# Side-chain preferences of a minibinder against a bacterial winged helix-turn-helix transcriptional regulator

The surface that the binder covers on this bacterial winged helix-turn-helix transcriptional regulator is largely helical. A hydrophobic stretch of methionine, leucine and tryptophan adjoins a polar patch of threonine and serine, with arginines nearby.

Target sequence: MRGVGLRTTQYSLLQLLRRSGEVRQRDLAALTRHDATSLTRSLRPLVAARWVAVRAGDDRREKWFTITAAGVAKLDEARPAWERAQARMRALLPEGAWRGLLATLPEVARLTTGA

Starting binder, 94 residues in four helices: HHPSPKEEGMVGFLDVLVSFLAENFPDAAKEIEELRNTIRAASKAGNFKLISRMVKAFAKPIKADPELKEDLLDWMDFMNASPSTKKFIKKALA

Predicted complex (target, then binder):
């Protein structure tokens, strides 16, 4: 993903915002399964790049995030690199590099708990 | 007995990896949760030989792919992984 100037986590956030429209920070944290601190760290560069817009809601403590037209264009530009990254990550799934290891885990765990 | 910094780092690496996979493959959530439970059980049992084998098995393909490595390191920072976990991951993927 470095070749397009967008990290995988940033791509995922932009794509979620594209699907969800305008979203409160609290609701975005719930949708991403991330805490508010981690989410704030990820959003800050996206806002600085103008790929994400932020506005205050009726309650000034409430912030709303939405993807911009530039953010949508960036997603389209980054899509091929993201698809290649997904293919590489699939090699790490349970049925890939570590399936044989998983098959031995109950035996090894039994041996260590027997001690 | 408390885990050593190395043992803590190994489990931390696997935790970072599991969350990375869960973020990217919601359709494999069951298999990924089984992996998480296995890591937790092995760690609780003090089976760091098995934990080490898991770390080596995952580190090999990540080291071979600089873009995958950078994506995992970005995720590690996003998760606000502990300093000992960060140190271990950077060394393991060097």
């Amino acid at each position: 993903m470095r070749g397009v100037g967008l990290r995988t986590t940033q791509y995922s956030l932009l794509q979620l915002l594209r699907r969800s429209g305008e979203v409160r920070q609290r609701d975005l944290a719930a949708l991403t399964r991330h805490d508010a601190t981690s989410l704030t760290r990820s959003l800050r560069p996206l806002v600085a790049a103008r790929w994400v817009a932020v506005r205050a809601g009726d309650d000034r403590r409430e912030k709303w995030f939405t993807i911009t037209a530039a953010g949508v264009a960036k997603l389209d530009e980054a899509r091929p690199a993201w698809e290649r990254a997904q293919a590489r990550m699939r090699a790490l799934l349970p049925e890939g590099a570590w399936r044989g290891l998983l098959a031995t885990l109950p035996e090894v765990a039994r041996l260590t708990t027997g001690a | 007995h408390h885990p050593s910094p190395k043992e803590e780092g190994m489990v931390g690496f696997l935790d970072v990896l599991v969350s990375f996979l869960a973020e990217n493959f919601p359709d494999a959530a069951k298999e990924i949760e089984e992996l998480r439970n296995t890591i937790r059980a092995a760690s609780k049992a003090g089976n760091f030989k098995l934990i080490s084998r898991m770390v080596k098995a995952f580190a090999k393909p990540i080291k071979a792919d600089p873009e995958l490595k950078e994506d995992l390191l970005d995720w590690m920072d996003f998760m606000n992984a502990s300093p000992s976990t960060k140190k271990f991951i950077k060394k393991a993927l060097a």

Nothing here is measured; all structures and outcomes are computed predictions. Each variant is built on the incumbent, the best design so far, and its mutations carry forward only if it becomes the new incumbent. Mutated residues belong to the binder, and their contact partners to the target.

## 1. Glutamate 67 to aspartate

Glu67, in helix 4, forms a salt bridge with target Arg88. Against the incumbent, the aspartate variant is predicted to be equivalent. Asp67 keeps that bridge and adds one to Arg2, so the shorter acid appears adequate.

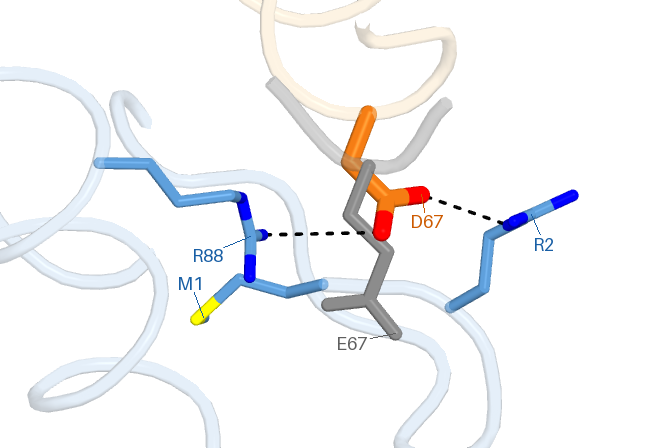
Glutamate 67 (gray) to aspartate (orange), with target Arg2 and Arg88 in blue. Throughout, dashed lines are the polar contacts of just the one model drawn; some don't hold up in repeat predictions, and the text doesn't count them.

## 2. Aspartate 71 to serine, aspartate 74 to asparagine

In helix 4, Asp71 hydrogen-bonds to target Thr8, and Asp74 pairs with Arg7. The predicted verdict is an impaired binder. The variant cannot be placed reliably on the target, so lost charge pairing is only a possible explanation.

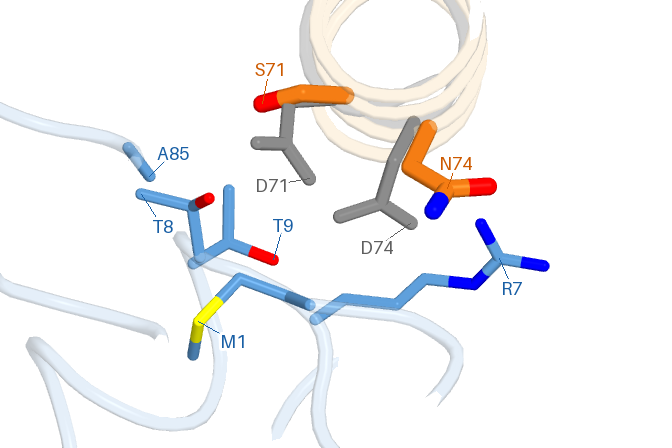
Aspartate 71 to serine and aspartate 74 to asparagine, overlaid on the earlier pose near target Arg7 and Thr8.

## 3. Phenylalanine 20 to methionine

Phe20, in helix 1, rests against target Met89. With methionine there, the binder is expected to show a large gain in affinity, and it becomes the incumbent. Met20 retains the contact, while binder Asp74 and Trp75 gain hydrogen bonds to the Thr9 backbone and Thr8, respectively. The flexible chain may let the helices settle better than a rigid ring allows.

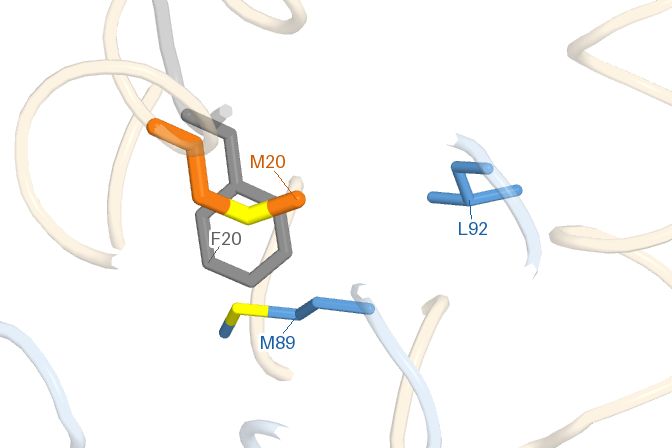
Phenylalanine 20 to methionine, beside target Met89 and Leu92.

## 4. Asparagine 24 to tyrosine, aspartate 71 to phenylalanine

Both residues touch target Met89, and Asn24, in helix 1, makes a backbone hydrogen bond with Gln86. Modelled binding is weaker than the incumbent's. Both rings reach Thr8 and Ala85, while binder Trp75 loses its bond to Thr8, which suggests crowding.

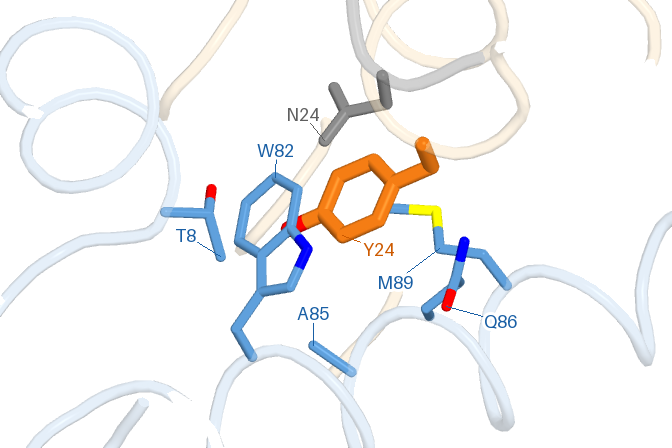
Asparagine 24 to tyrosine, among target Thr8, Trp82 and Met89.

## 5. Glutamate 23 to methionine, alanine 28 to glutamate

Glu23, in helix 1, only grazes target Ser12, as Ala28 in the following loop grazes Leu93. The computed verdict is an improved binder, the new incumbent. Met23 lies against Ser12 and Thr32, Glu28 pairs with Arg90, and binder Asn24 gains a hydrogen bond to Trp82. Either mutation could be responsible.

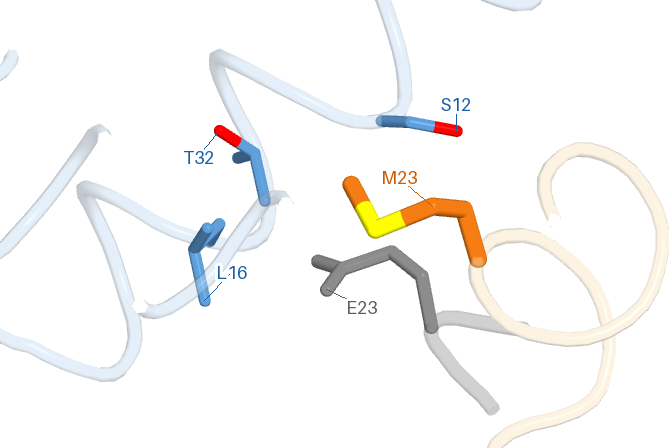
Glutamate 23 to methionine, near target Ser12, Leu16 and Thr32.

## 6. Leucine 50 to isoleucine, leucine 68 to arginine

Leu50, in helix 3, touches target Leu105; Leu68, in helix 4, covers Met89 and Leu92. After both mutations, a large loss in affinity is expected. Ile50 adds Val108, and Arg68 keeps its neighbours while bonding to the Arg88 backbone. Burying a charge among hydrophobic residues is the likelier cause, though it is not isolated.

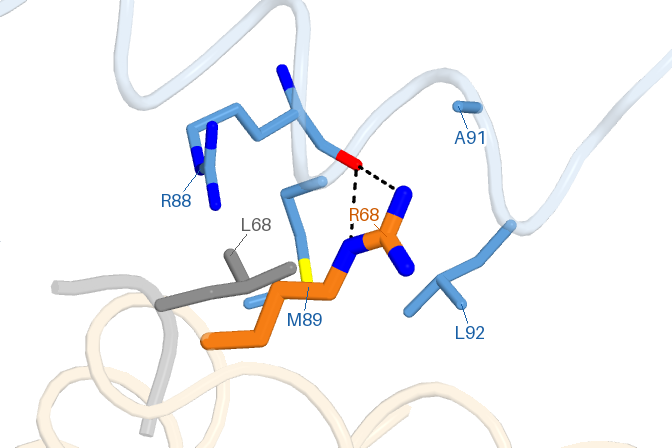
Leucine 68 to arginine, against target Arg88, Met89 and Leu92.

## 7. Arginine 36 to glutamate

Arg36, in helix 2, sits against the like-charged target Arg33. The reversal is predicted to bind as well as the incumbent. Glu36 bridges to Arg33, but binder Glu33 loses its own bridge there, so the effects may cancel.

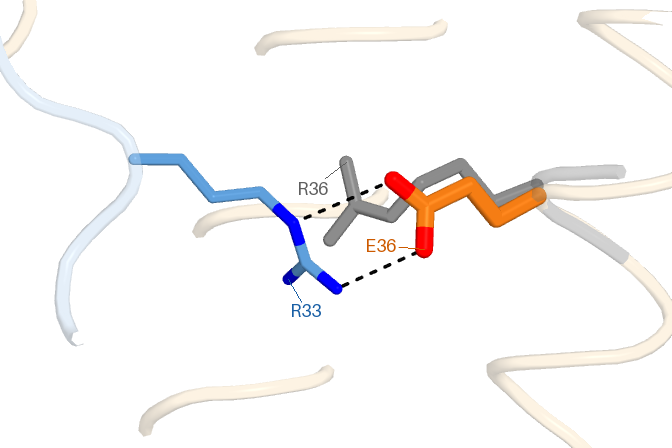
Arginine 36 to glutamate, facing target Arg33.

## 8. Threonine 38 to tryptophan, phenylalanine 78 to glutamine

Thr38, in helix 2, meets target Leu105; Phe78, in helix 4, nestles among Thr9, Leu13, His34 and Ser42. The modelled verdict is an equivalent binder. Trp38 reaches Val108, and Gln78 trades some packing for hydrogen bonds to Thr9 and His34. A gain could be masking a loss.

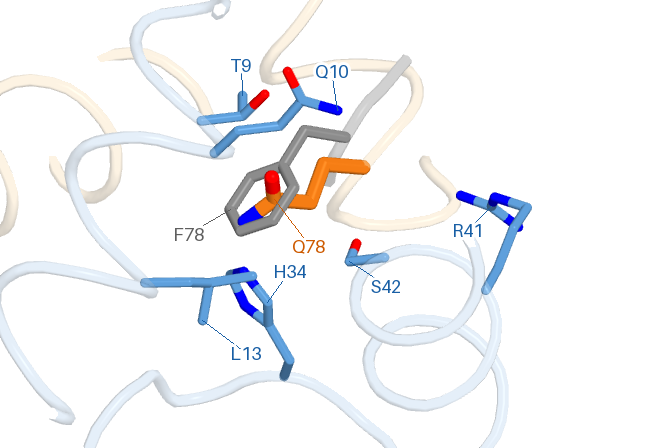
Phenylalanine 78 to glutamine, among target Thr9, Leu13 and His34.

## 9. Glutamate 28 to tyrosine, aspartate 65 to valine

These loop acids pair with target Arg90 and Arg88, respectively. After their replacement, the binder is expected to lose affinity. Tyr28 lies along Leu93, Pro94 and Glu95, and Val65 touches Arg88. The new packing apparently fails to offset the loss of both bridges and of another from binder Glu67.

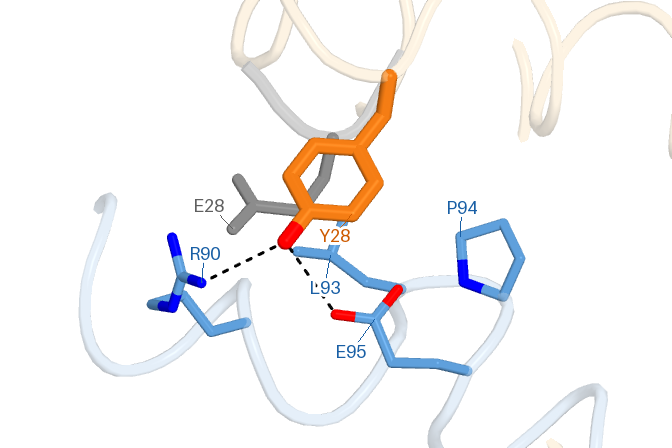
Glutamate 28 to tyrosine, near target Arg90, Leu93 and Glu95.

## 10. Leucine 68 to methionine, glutamate 70 to aspartate

Leu68 contacts target Met89 and Leu92, while Glu70, also in helix 4, pairs with Arg2. Relative to the incumbent, predicted binding is weaker. Met68 shifts from Met89 to Arg88, and Asp70 scarcely reaches Arg2; either lost contact may matter.

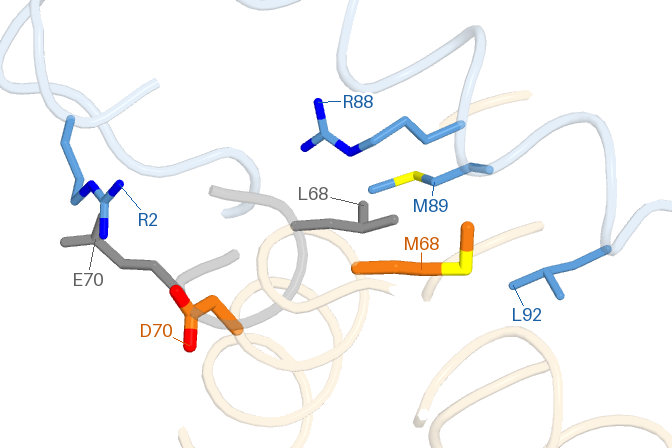
Leucine 68 to methionine and glutamate 70 to aspartate, with target Arg2, Arg88 and Met89.

## 11. Glutamate 28 to glutamine, glutamate 70 to methionine

These glutamates bridge to target Arg90 and Arg2, respectively. The variant is computed to be an equivalent binder. Both bridges disappear, which suggests that they are dispensable and points to position 68 in the preceding result.

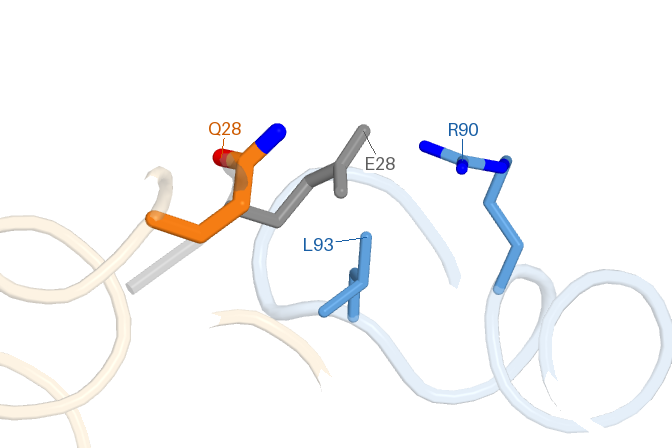
Glutamate 28 to glutamine, beside target Arg90 and Leu93.

## 12. Asparagine 24 to aspartate

Asn24 hydrogen-bonds to target Trp82 and touches Met89. With aspartate, a loss in affinity is predicted. Asp24 bonds to Ser12 instead of Trp82, and binder Trp75 loses contact with Thr8 and Ser12. Size hardly changes, so the charge is probably unwelcome.

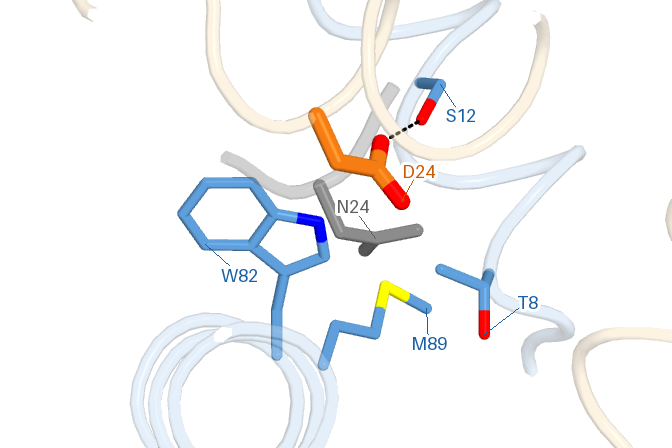
Asparagine 24 to aspartate, among target Ser12, Trp82 and Met89.

## 13. Methionine 20 to phenylalanine, glutamate 67 to aspartate

Met20 lies against target Met89, and Glu67 pairs with Arg88. Compared with the incumbent, modelled binding is far weaker. Asp67 keeps its bridge and Phe20 adds Leu92, but binder Asn24 and Trp75 lose hydrogen bonds. Since Asp67 alone is neutral in variant 1, the ring is the probable cause.

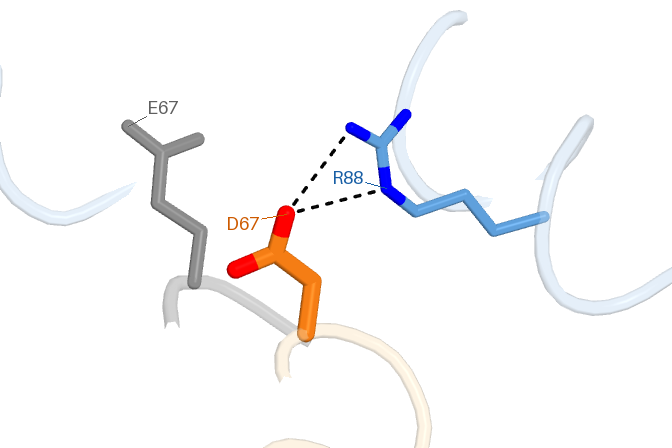
Glutamate 67 to aspartate, facing target Arg88.

## 14. Phenylalanine 25 to leucine, tryptophan 75 to serine

Loop residue Phe25 spans target Gln86, Met89, Arg90 and Leu93; Trp75, in helix 4, covers Thr8, Thr9 and Ser12. The predicted verdict is an improved binder, which becomes the incumbent. Leu25 gives up Leu93 and Ser75 merely brushes Thr9, but binder Leu21 now reaches Met89 and binder Glu34 pairs with Arg99. Less bulk at either position may permit a closer fit.

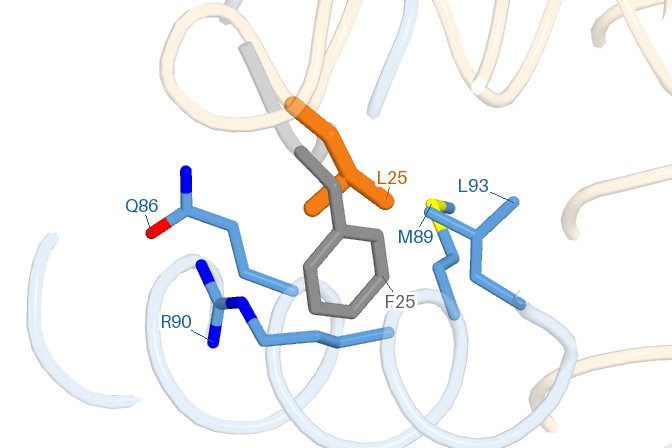
Phenylalanine 25 to leucine, against target Gln86, Met89 and Arg90.

## 15. Phenylalanine 78 to histidine

Phe78 sits among target Thr9, Leu13, His34 and Ser42. After the mutation, affinity is expected to fall. His78 hydrogen-bonds to His34 and Ser42 but leaves Leu13. That hydrophobic contact may matter, provided something compensates for its loss in variant 8.

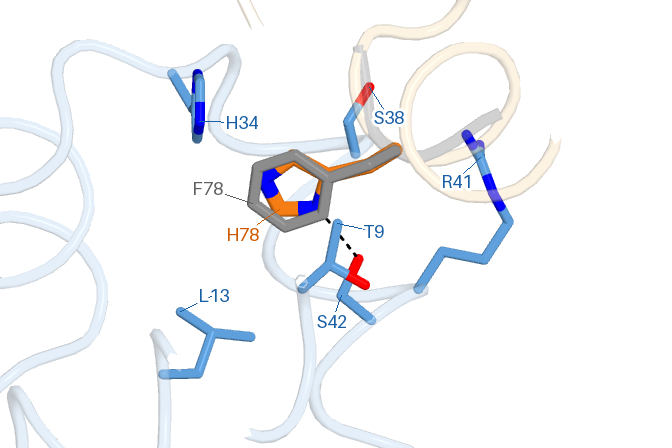
Phenylalanine 78 to histidine, among target Leu13, His34 and Ser42.

## 16. Glutamate 67 to proline

Glu67 holds its salt bridge with target Arg88. Against the incumbent, proline is computed to be equivalent. Pro67 touches Arg88 without the bridge, and is probably tolerated because it lies where helix 4 begins.

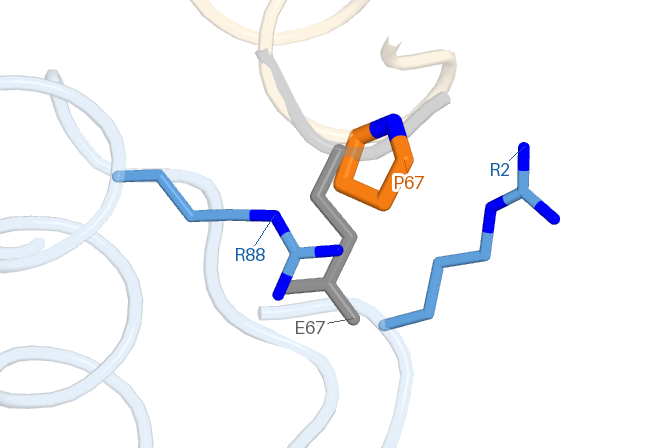
Glutamate 67 to proline, near target Arg2 and Arg88.

## 17. Glutamate 34 to glutamine, leucine 35 to valine

In helix 2, Glu34 pairs with target Arg99 and Leu35 leans on Trp98. The modelled verdict is an equivalent binder. The bridge goes, but Val35 stays on Trp98, joined by binder Thr38 and Met54, which may compensate.

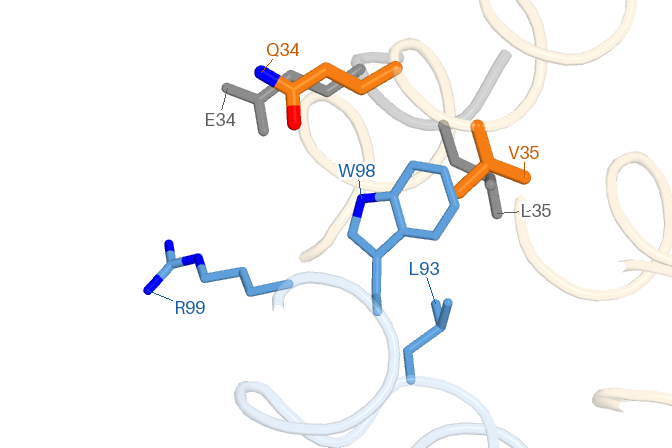
Glutamate 34 to glutamine and leucine 35 to valine, beside target Trp98 and Arg99.

## 18. Asparagine 47 to isoleucine, aspartate 71 to isoleucine

Loop residue Asn47 skims target Glu107 and Leu111, and Asp71 touches Met89. After both mutations, parity in affinity is expected. Ile47 meets Glu107, Val108 and Leu111, and Ile71 meets Thr8 and Ala85. Binder Asp74 loses a hydrogen bond to Thr8, perhaps offsetting the added packing.

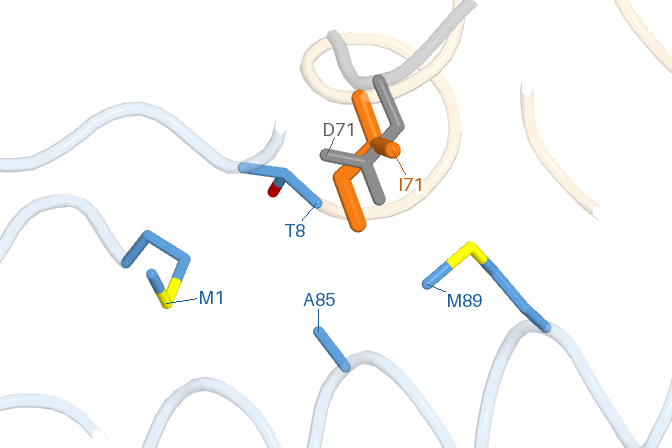
Aspartate 71 to isoleucine, near target Thr8, Ala85 and Met89.

## What the target wants from a binder

The best design is variant 14, predicted to bind far better than the start. It carries the new residues Met20, Met23, Leu25, Glu28 and Ser75.

Final sequence: HHPSPKEEGMVGFLDVLVSMLAMNLPDEAKEIEELRNTIRAASKAGNFKLISRMVKAFAKPIKADPELKEDLLDSMDFMNASPSTKKFIKKALA

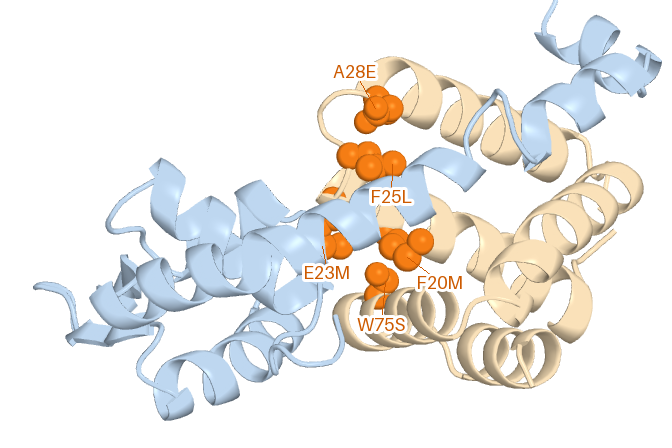
The final complex, with the target pale blue, the binder pale orange and the changed side chains as orange spheres.

The predictions favor aliphatic side chains around target Met89, Leu92 and Leu93, supplied by binder Met20, Leu21, Leu25 and Leu68. Methionine over phenylalanine at position 20 is the best-supported choice, whereas Met23, Leu25, Glu28 and Ser75 arrive in pairs and earn no individual credit. Binder Phe58, Pro61 and Ile62 also cover Leu92 but are untested.

At the polar patch, the predictions prefer neutral asparagine to aspartate at binder position 24, and phenylalanine to histidine at 78. Binder Asp74 engages target Arg7, Thr8 and Thr9, and binder Asp65 pairs with Arg88; both seem worth keeping, though neither is tested alone. The salt bridges from binder positions 28, 34, 67 and 70 appear replaceable. The changes to avoid are phenylalanine at 20, an acid at 24 and, on evidence from paired mutations only, aromatic rings at both 24 and 71, or arginine or methionine in place of Leu68.